The target is a DUF982 domain-containing protein from Starkeya sp. ORNL1.

Target sequence: MAQIRMNPVMVCEDNGFMRTLADVEGAALFMLHQWPRRYRGTKLHIAAQLAALAAMEGSGVGTPEEFRDAFIEAAGEADILTSIEKRRVARISQQRAVKR

Starting antibody Fv, with each chain numbered sequentially: VH: EVQLQESGPSLVKPSQTLSLTCSVTGDSFEFQLFSWIRKFPGNKLEYMGYILDDGFTVYHPSLKSRISITRDTSKNQYYLQLNSVTTEDTATYYCARSLYGYWGQGTSVTVSS VL: DIVLTQSPATLSVTPGDSVSLSCRASQSVSRYLHWYQQKSHESPRLLIKYTNSRESGIPSRFSGSGSGTDFTLSINSVETEDFGMYFCQQTVGPLFTFGGGTKLEIK

Computed backbone of the complex, before any changes:
Amino acid sequence: MAQIRMNPVMVCEDNGFMRTLADVEGAALFMLHQWPRRYRGTKLHIAAQLAALAAMEGSGVGTPEEFRDAFIEAAGEADILTSIEKRRVARISQQRAVKR
Amino acid sequence: EVQLQESGPSLVKPSQTLSLTCSVTGDSFEFQLFSWIRKFPGNKLEYMGYILDDGFTVYHPSLKSRISITRDTSKNQYYLQLNSVTTEDTATYYCARSLYGYWGQGTSVTVSS
Amino acid sequence: DIVLTQSPATLSVTPGDSVSLSCRASQSVSRYLHWYQQKSHESPRLLIKYTNSRESGIPSRFSGSGSGTDFTLSINSVETEDFGMYFCQQTVGPLFTFGGGTKLEIK
Repeated sequence: MAQIRMNPVMVCEDNGFMRTLADVEGAALFMLHQWPRRYRGTKLHIAAQLAALAAMEGSGVGTPEEFRDAFIEAAGEADILTSIEKRRVARISQQRAVKR
Repeated sequence: EVQLQESGPSLVKPSQTLSLTCSVTGDSFEFQLFSWIRKFPGNKLEYMGYILDDGFTVYHPSLKSRISITRDTSKNQYYLQLNSVTTEDTATYYCARSLYGYWGQGTSVTVSS
Repeated sequence: DIVLTQSPATLSVTPGDSVSLSCRASQSVSRYLHWYQQKSHESPRLLIKYTNSRESGIPSRFSGSGSGTDFTLSINSVETEDFGMYFCQQTVGPLFTFGGGTKLEIK
């Protein structure tokens, strides 16, 4: 099975260590097995899982980038993004507001 | 090749529980979504709900109080339970895999006295 | 809940005609809109996924277009095997929905 690469995302694990997720399947399995319990099944957590399914279909119609964006939103809600990812997300939100 | 086959009763009495099984065969990617969909007389489709690999379910709001979708991953089987059926639940029931595209053959269920 | 409204409800045509079927969403579904054909006593058959991506084995006379809230399935030069029901489906979620369907029938 071919690995579907994405731009890396760094998350905080329960043990306080950082983990880099660089492929769609690895990140999807993280959502399945290592997601914080109180944030499972939220609208964003479900949306990210649906985006992962679309990216894994292999037809090119669901992209790793779309999944990555959805994953970051869900991980932000779950408060598991690293400090560097949080700053990146804040800058993008500022840039989108200015570009209107 | 993945194949889906629905099984269960073709006739159910009003107020009873409809129970259907979807058996899945073939090698499949572990991360998946499984759904139940029904087609009413008159050719209207209703997406009843789905179950994700982590066991979380999403149900049609009109069915939430009486629907249950479950799985047994060791048997590669998915289940629909619909409580308190009425004649309005008469339909062809399909199980489906993925966001689109992989449907079983369907099983016809009639709810009648 | 995202409502998909298909029009017309019934479309009567002669083989060889070209037709367009409409699906309108109550809110944006981006490109996550799919088209199915269903003939009598058969399971739905995927035609078009993600607005305009034709599924393997589907004849080139079928095409899809649109975005956001307005989508079209086009059949160029209808053939006798094309008669049946056509449905659109959105998968933005979390609840997926179908349109009410368009019946394509012989005139």

All structures and binding outcomes here are computed predictions, and none has been measured in an assay.

The first mutant is heavy Y50F/D54N. Heavy Y50 grazes target I46 and L50, while heavy D54 rests against target L32 and hydrogen-bonds to Q49. The binder bearing Y50F/D54N is predicted to underperform the starting design, which is kept. The mutant has no reliable pose, so its contacts cannot explain the result. Either the lost hydroxyl or the lost charge could matter.

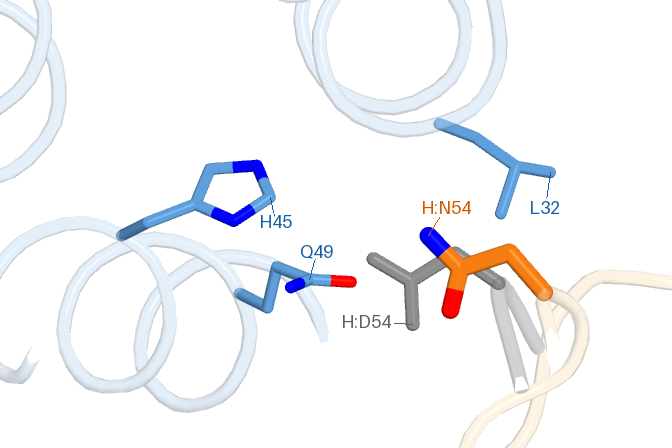
Heavy D54N, laid onto the earlier pose near target L32, H45 and Q49, with the old side chain gray, the new one orange and target residues blue. Here and below, any dashes link polar atoms that lie close in one sampled model; some don't hold up in repeat predictions, and the text doesn't count them.

Heavy D53G/Y100N changes an aspartate that lies against target L32 and a tyrosine that lies against target E57. This mutant is likely a better binder than the starting design, and becomes the best design so far. G53 only brushes L32, N100 makes no lasting contact, and heavy L52 loses target I46. Removing a carboxylate from beside a leucine may help, but the two mutations cannot be judged separately.

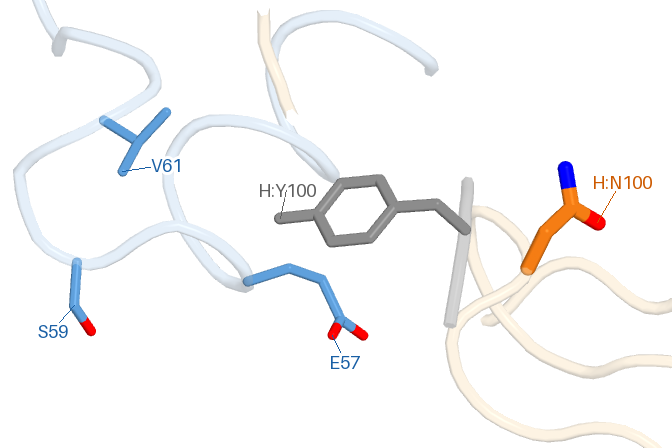
Heavy Y100N beside target E57, S59 and V61.

Heavy Q32H alters a CDR-H1 residue that hardly reaches target L53. Against the best design so far, it is predicted to leave binding about unchanged, and Q32 stays. Histidine is just as marginal a neighbor of L53, suggesting that this side chain contributes little.

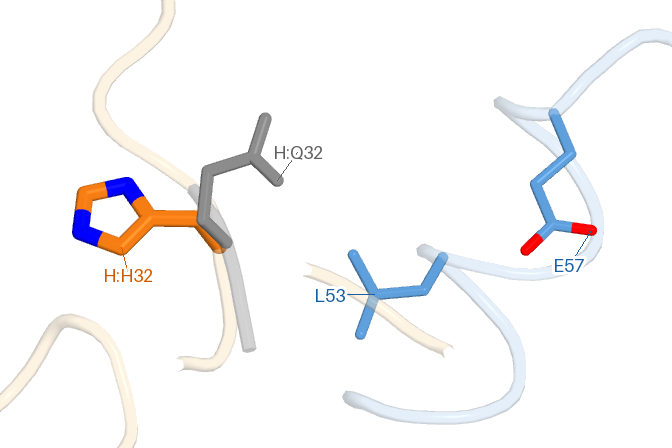
Heavy Q32H near target L53 and E57.

In light R31S/Y50V, the outgoing arginine touches target V61 and forms a salt bridge with E66, and the outgoing tyrosine covers target A54 and V61. Modelling the pair suggests poorer binding to the target, so it is dropped. S31 has no stable contact, and V50 sits on G60 and V61. Heavy Y50, L52 and D54 pick up contacts with target L50 and Q49, apparently without compensating. Shortening both side chains may leave the target's V61 loop less well held.

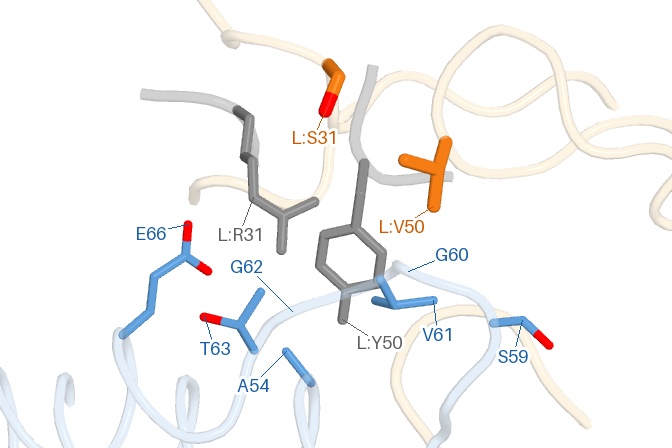
Light R31S/Y50V with target A54, the S59 to T63 stretch and E66.

Light R31W replaces the same arginine alone, still in contact with target V61 and E66. Carrying it, the binder is expected to bind far worse than the best design so far, and R31 stays. No dependable pose emerges. Tryptophan cannot form the salt bridge, and its rigid bulk may also be hard to fit beside the loop.

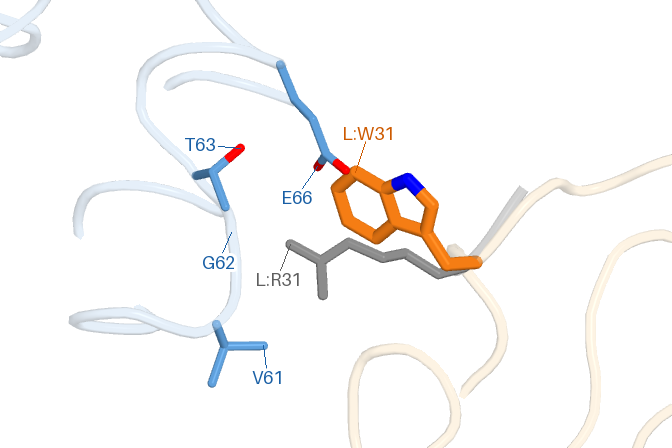
Light R31W, laid onto the earlier pose by target V61, G62, T63 and E66.

Heavy F56S removes a CDR-H2 ring that leans on target G41 and I46. The binder bearing F56S is predicted to outperform the best design so far, and takes its place. Serine still touches I46, heavy Y50 gains target L50, and heavy L52 gains I46 and Q49, although the salt bridge from light R31 to E66 disappears. A smaller residue probably lets CDR-H2 settle closer to the target helix.

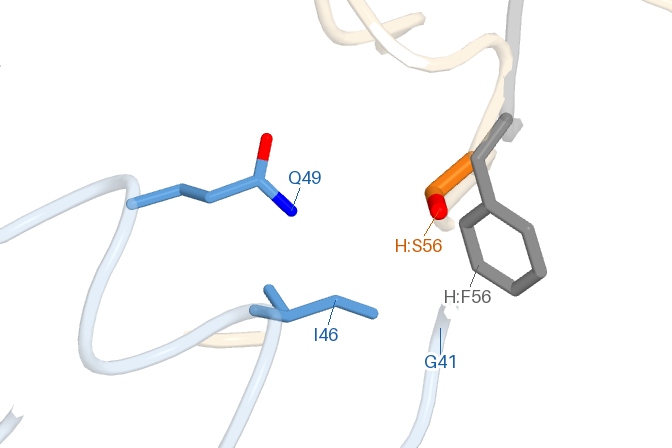
Heavy F56S next to target G41, I46 and Q49.

Heavy F31I changes a CDR-H1 residue nestled among target A28, Q49, A52, L53 and M56. The result is likely a better binder than the best design so far, and I31 is carried forward. Isoleucine keeps A28, L53 and M56, trading Q49 and A52 for E25 and L29. The light R31 salt bridge returns, while a few contacts with target H33, S59 and V61 fade. A compact, branched side chain seems to suit this mostly nonpolar helical surface better than a flat ring.

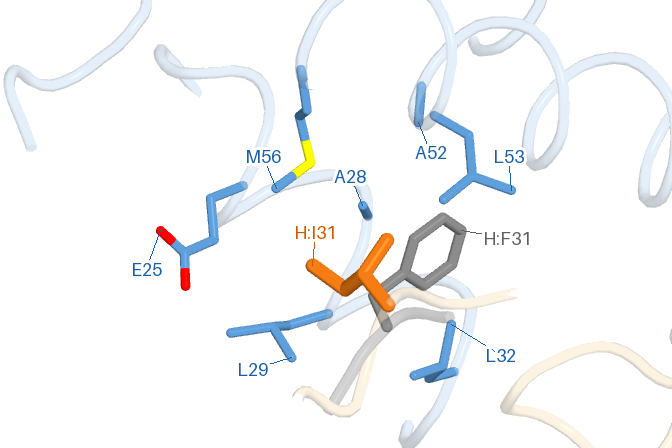
Heavy F31I among target E25, A28, L29, L32, A52, L53 and M56.

The next mutant combines heavy Y50Q with light Y50V/F96K. Heavy Y50 and light F96 both press on target L50, and light Y50 touches target A54, G58 and V61. Against the best design so far, the combination is predicted to make a far poorer binder, and it is discarded. It yields no trustworthy pose. Surrounding a leucine with an amide and a charge in place of aromatic rings is a plausible cause, though no single mutation can be blamed.

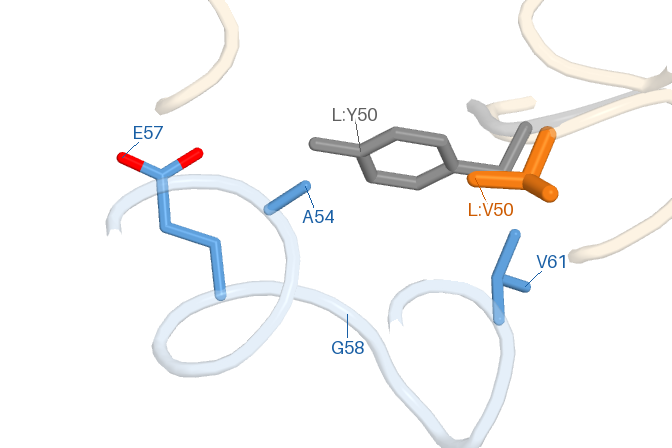
Light Y50V, laid onto the earlier pose near target A54, E57, G58 and V61.

Heavy I31F/G53N replaces the isoleucine on target E25, A28, L29, L53 and M56, and the glycine that skims target L32 and Q49. The prediction suggests poorer binding, so I31 and G53 remain. F31 shifts back toward Q49 and A52, both new residues touch L32, and light R31 and Y32 lose their bonds to target E66. This agrees with the earlier preference for isoleucine, but leaves the effect of N53 unknown.

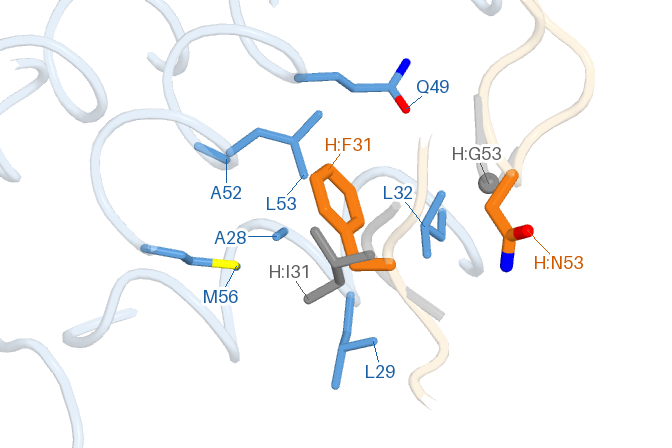
Heavy I31F/G53N with target A28, L29, L32, Q49, A52, L53 and M56.

Heavy Q32D puts a charge where glutamine grazes target L53. Carrying it, the binder is expected to bind like the best design so far, and the mutation is not kept. Aspartate also stays at the margin. Heavy L99 gains target A54 and light Y50 gains a hydrogen bond to E57, with no evident benefit.

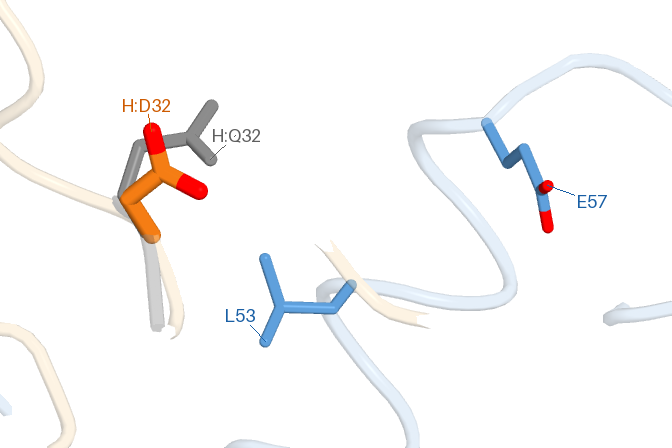
Heavy Q32D near target L53 and E57.

Heavy S56V comes together with light S53I/P94I. Heavy S56 touches target I46 and hydrogen-bonds to the G41 backbone, while light S53 and P94 only just reach target S59 and I46, respectively. The binder bearing all three is predicted to outperform the best design so far, and replaces it. V56 rests on G41 and I46, I53 on S59, and I94 on I46 and L50. Light Y50 gives up target A54 for S59 and a hydrogen bond to E57. Branched nonpolar side chains probably fill loose spots, though their individual shares are unknown.

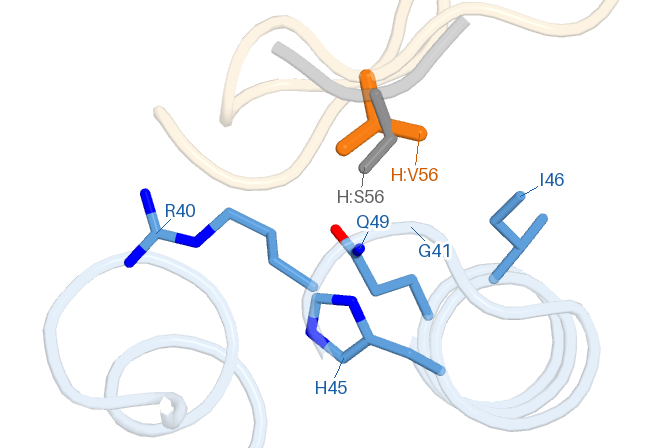
Heavy S56V beside target R40, G41, H45, I46 and Q49.

Heavy Q32D is tried again in this background, where Q32 still scarcely meets target L53. The mutant is likely on par with the best design so far, and Q32 stays. D32 remains peripheral. Heavy Y50 gains target I46, while heavy F29 loses E25 and M56 and light Y50 loses its bond to E57, shifts that seem to matter little overall.

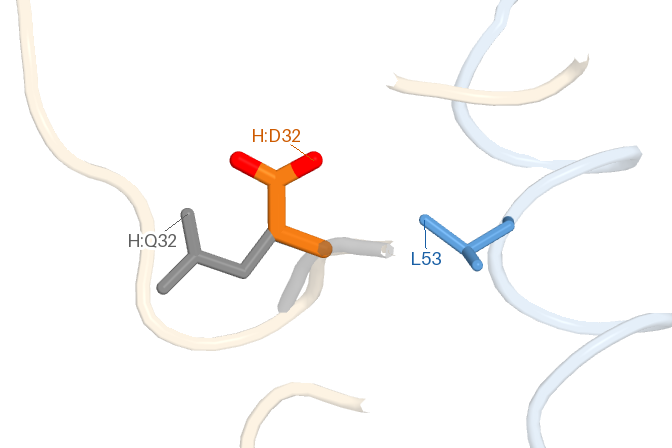
Heavy Q32D beside target L53.

Light R31E reverses the charge of a residue that now touches only target V61. Against the best design so far, it is predicted to leave binding much the same, and is not adopted. Glutamate hardly reaches V61, and light Y32 takes up that contact. Positive charge appears dispensable here in this background, which hints that bulk was the trouble with tryptophan.

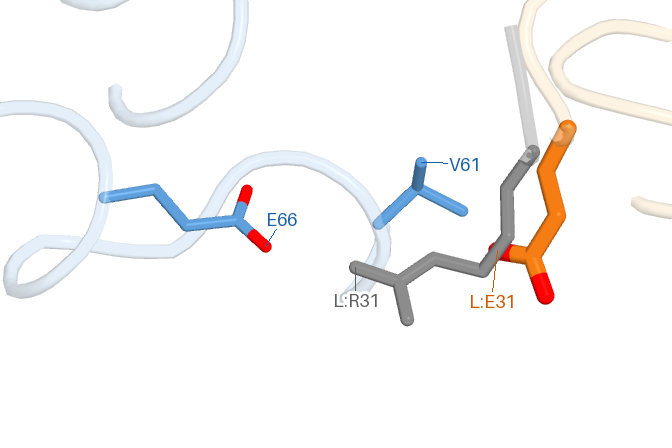
Light R31E near target V61 and E66.

Heavy F29Y/L52F changes a phenylalanine on target E25 and M56 and a leucine on target I46 and Q49. Modelling suggests better binding to the target, and this becomes the best design so far. Y29 keeps M56 and hydrogen-bonds to E25, while F52 extends to L50. Heavy E30 gains target L32 and H33, and heavy I31 loses L53. The new hydrogen bond and the fuller nonpolar packing could each contribute.

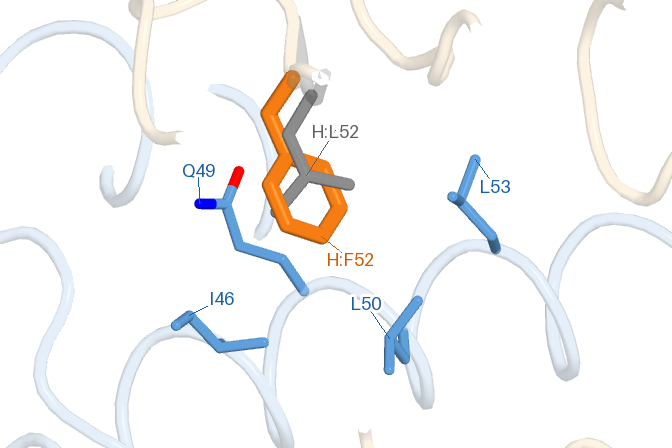
Heavy L52F against target I46, Q49, L50 and L53.

Heavy F52Y adds a hydroxyl to the ring lying on target I46, Q49 and L50. Carrying it, the binder is expected to bind far worse than the best design so far, so F52 stays. Tyrosine keeps Q49 but leaves I46 and L50 for L32 and L53. Heavy Y50 also loses target L50, and heavy V56 loses R40. The nonpolar site probably has neither room nor a partner for the hydroxyl, which displaces the ring.

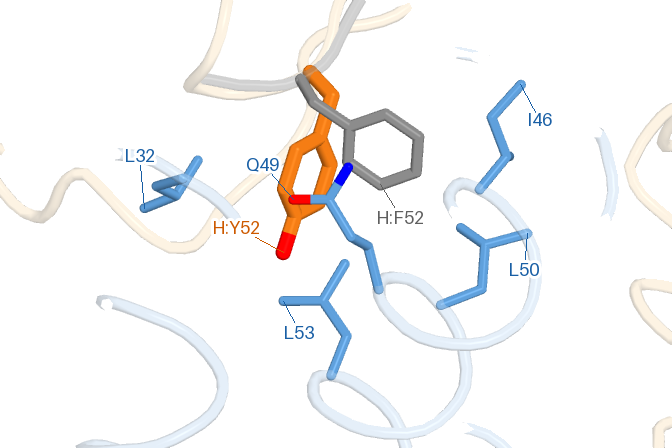
Heavy F52Y among target L32, I46, Q49, L50 and L53.

Light Y50K replaces a tyrosine that hydrogen-bonds to target E57 and lies along S59 and V61. The binder bearing Y50K is predicted to perform like the best design so far, and Y50 is retained. Lysine touches V61, hydrogen-bonds to its backbone and forms a salt bridge with E66. Light K49 gains target S59 and V61, while light R31, Y32 and I94 lose contacts. One set of interactions seems to substitute for another.

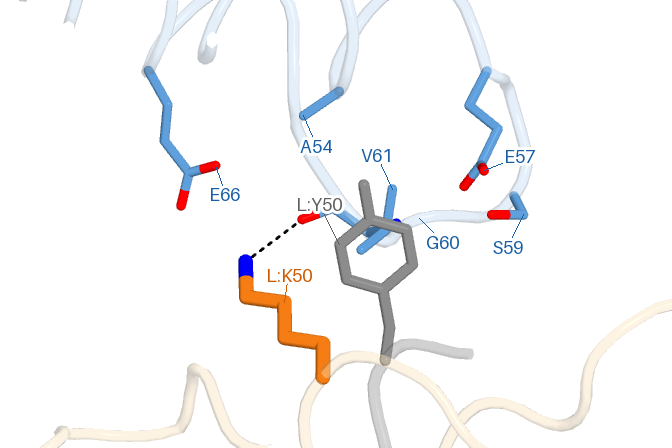
Light Y50K with target A54, E57, S59, G60, V61 and E66.

The best design overall carries heavy F29Y/F31I/L52F/D53G/F56V/Y100N and light S53I/P94I. It is predicted to bind far better than the starting design, with a confidently modelled interface.

Final sequence: VH: EVQLQESGPSLVKPSQTLSLTCSVTGDSYEIQLFSWIRKFPGNKLEYMGYIFGDGVTVYHPSLKSRISITRDTSKNQYYLQLNSVTTEDTATYYCARSLNGYWGQGTSVTVSS VL: DIVLTQSPATLSVTPGDSVSLSCRASQSVSRYLHWYQQKSHESPRLLIKYTNIRESGIPSRFSGSGSGTDFTLSINSVETEDFGMYFCQQTVGILFTFGGGTKLEIK

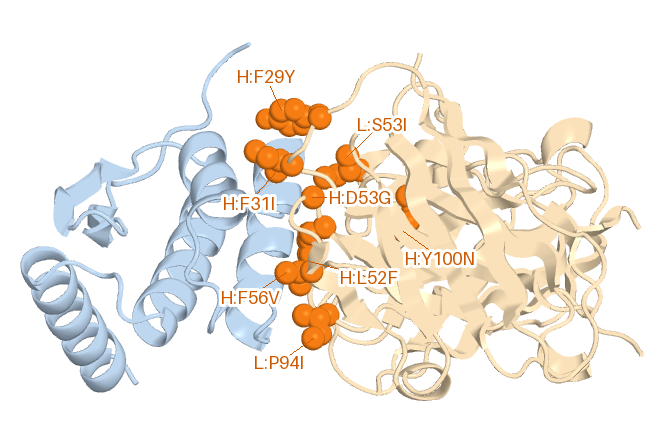
The final complex, with the target pale blue, the binder pale orange and side chains that differ from the start as orange spheres.

The predictions favor nonpolar packing around target I46 and L50, supplied by heavy Y50, F52, V56 and V58 and light I94 and F96. Heavy 52 suits phenylalanine but not tyrosine, and heavy 56 does better with a small side chain than a ring. Polar replacements around target L50 look risky, although they were tried only in combination.

On the patch formed by target E25, A28, L29 and M56, the predictions prefer isoleucine to phenylalanine at heavy 31. Polar partners lie around these nonpolar contacts: heavy Y29 bonds to target E25, heavy E30 to H33, and heavy D54 to Q49. Glycine at heavy 53 and asparagine at heavy 100 were favored as a pair.

The target's E57 to E66 region is met by light R31, Y32, K49, Y50 and I53, and looks more forgiving. Light 50 accepts tyrosine or lysine, both long and able to hydrogen-bond, and light 31 accepts either charge. The predictions argue against tryptophan at light 31 and against shortening both positions together, while heavy 32 offers little to gain.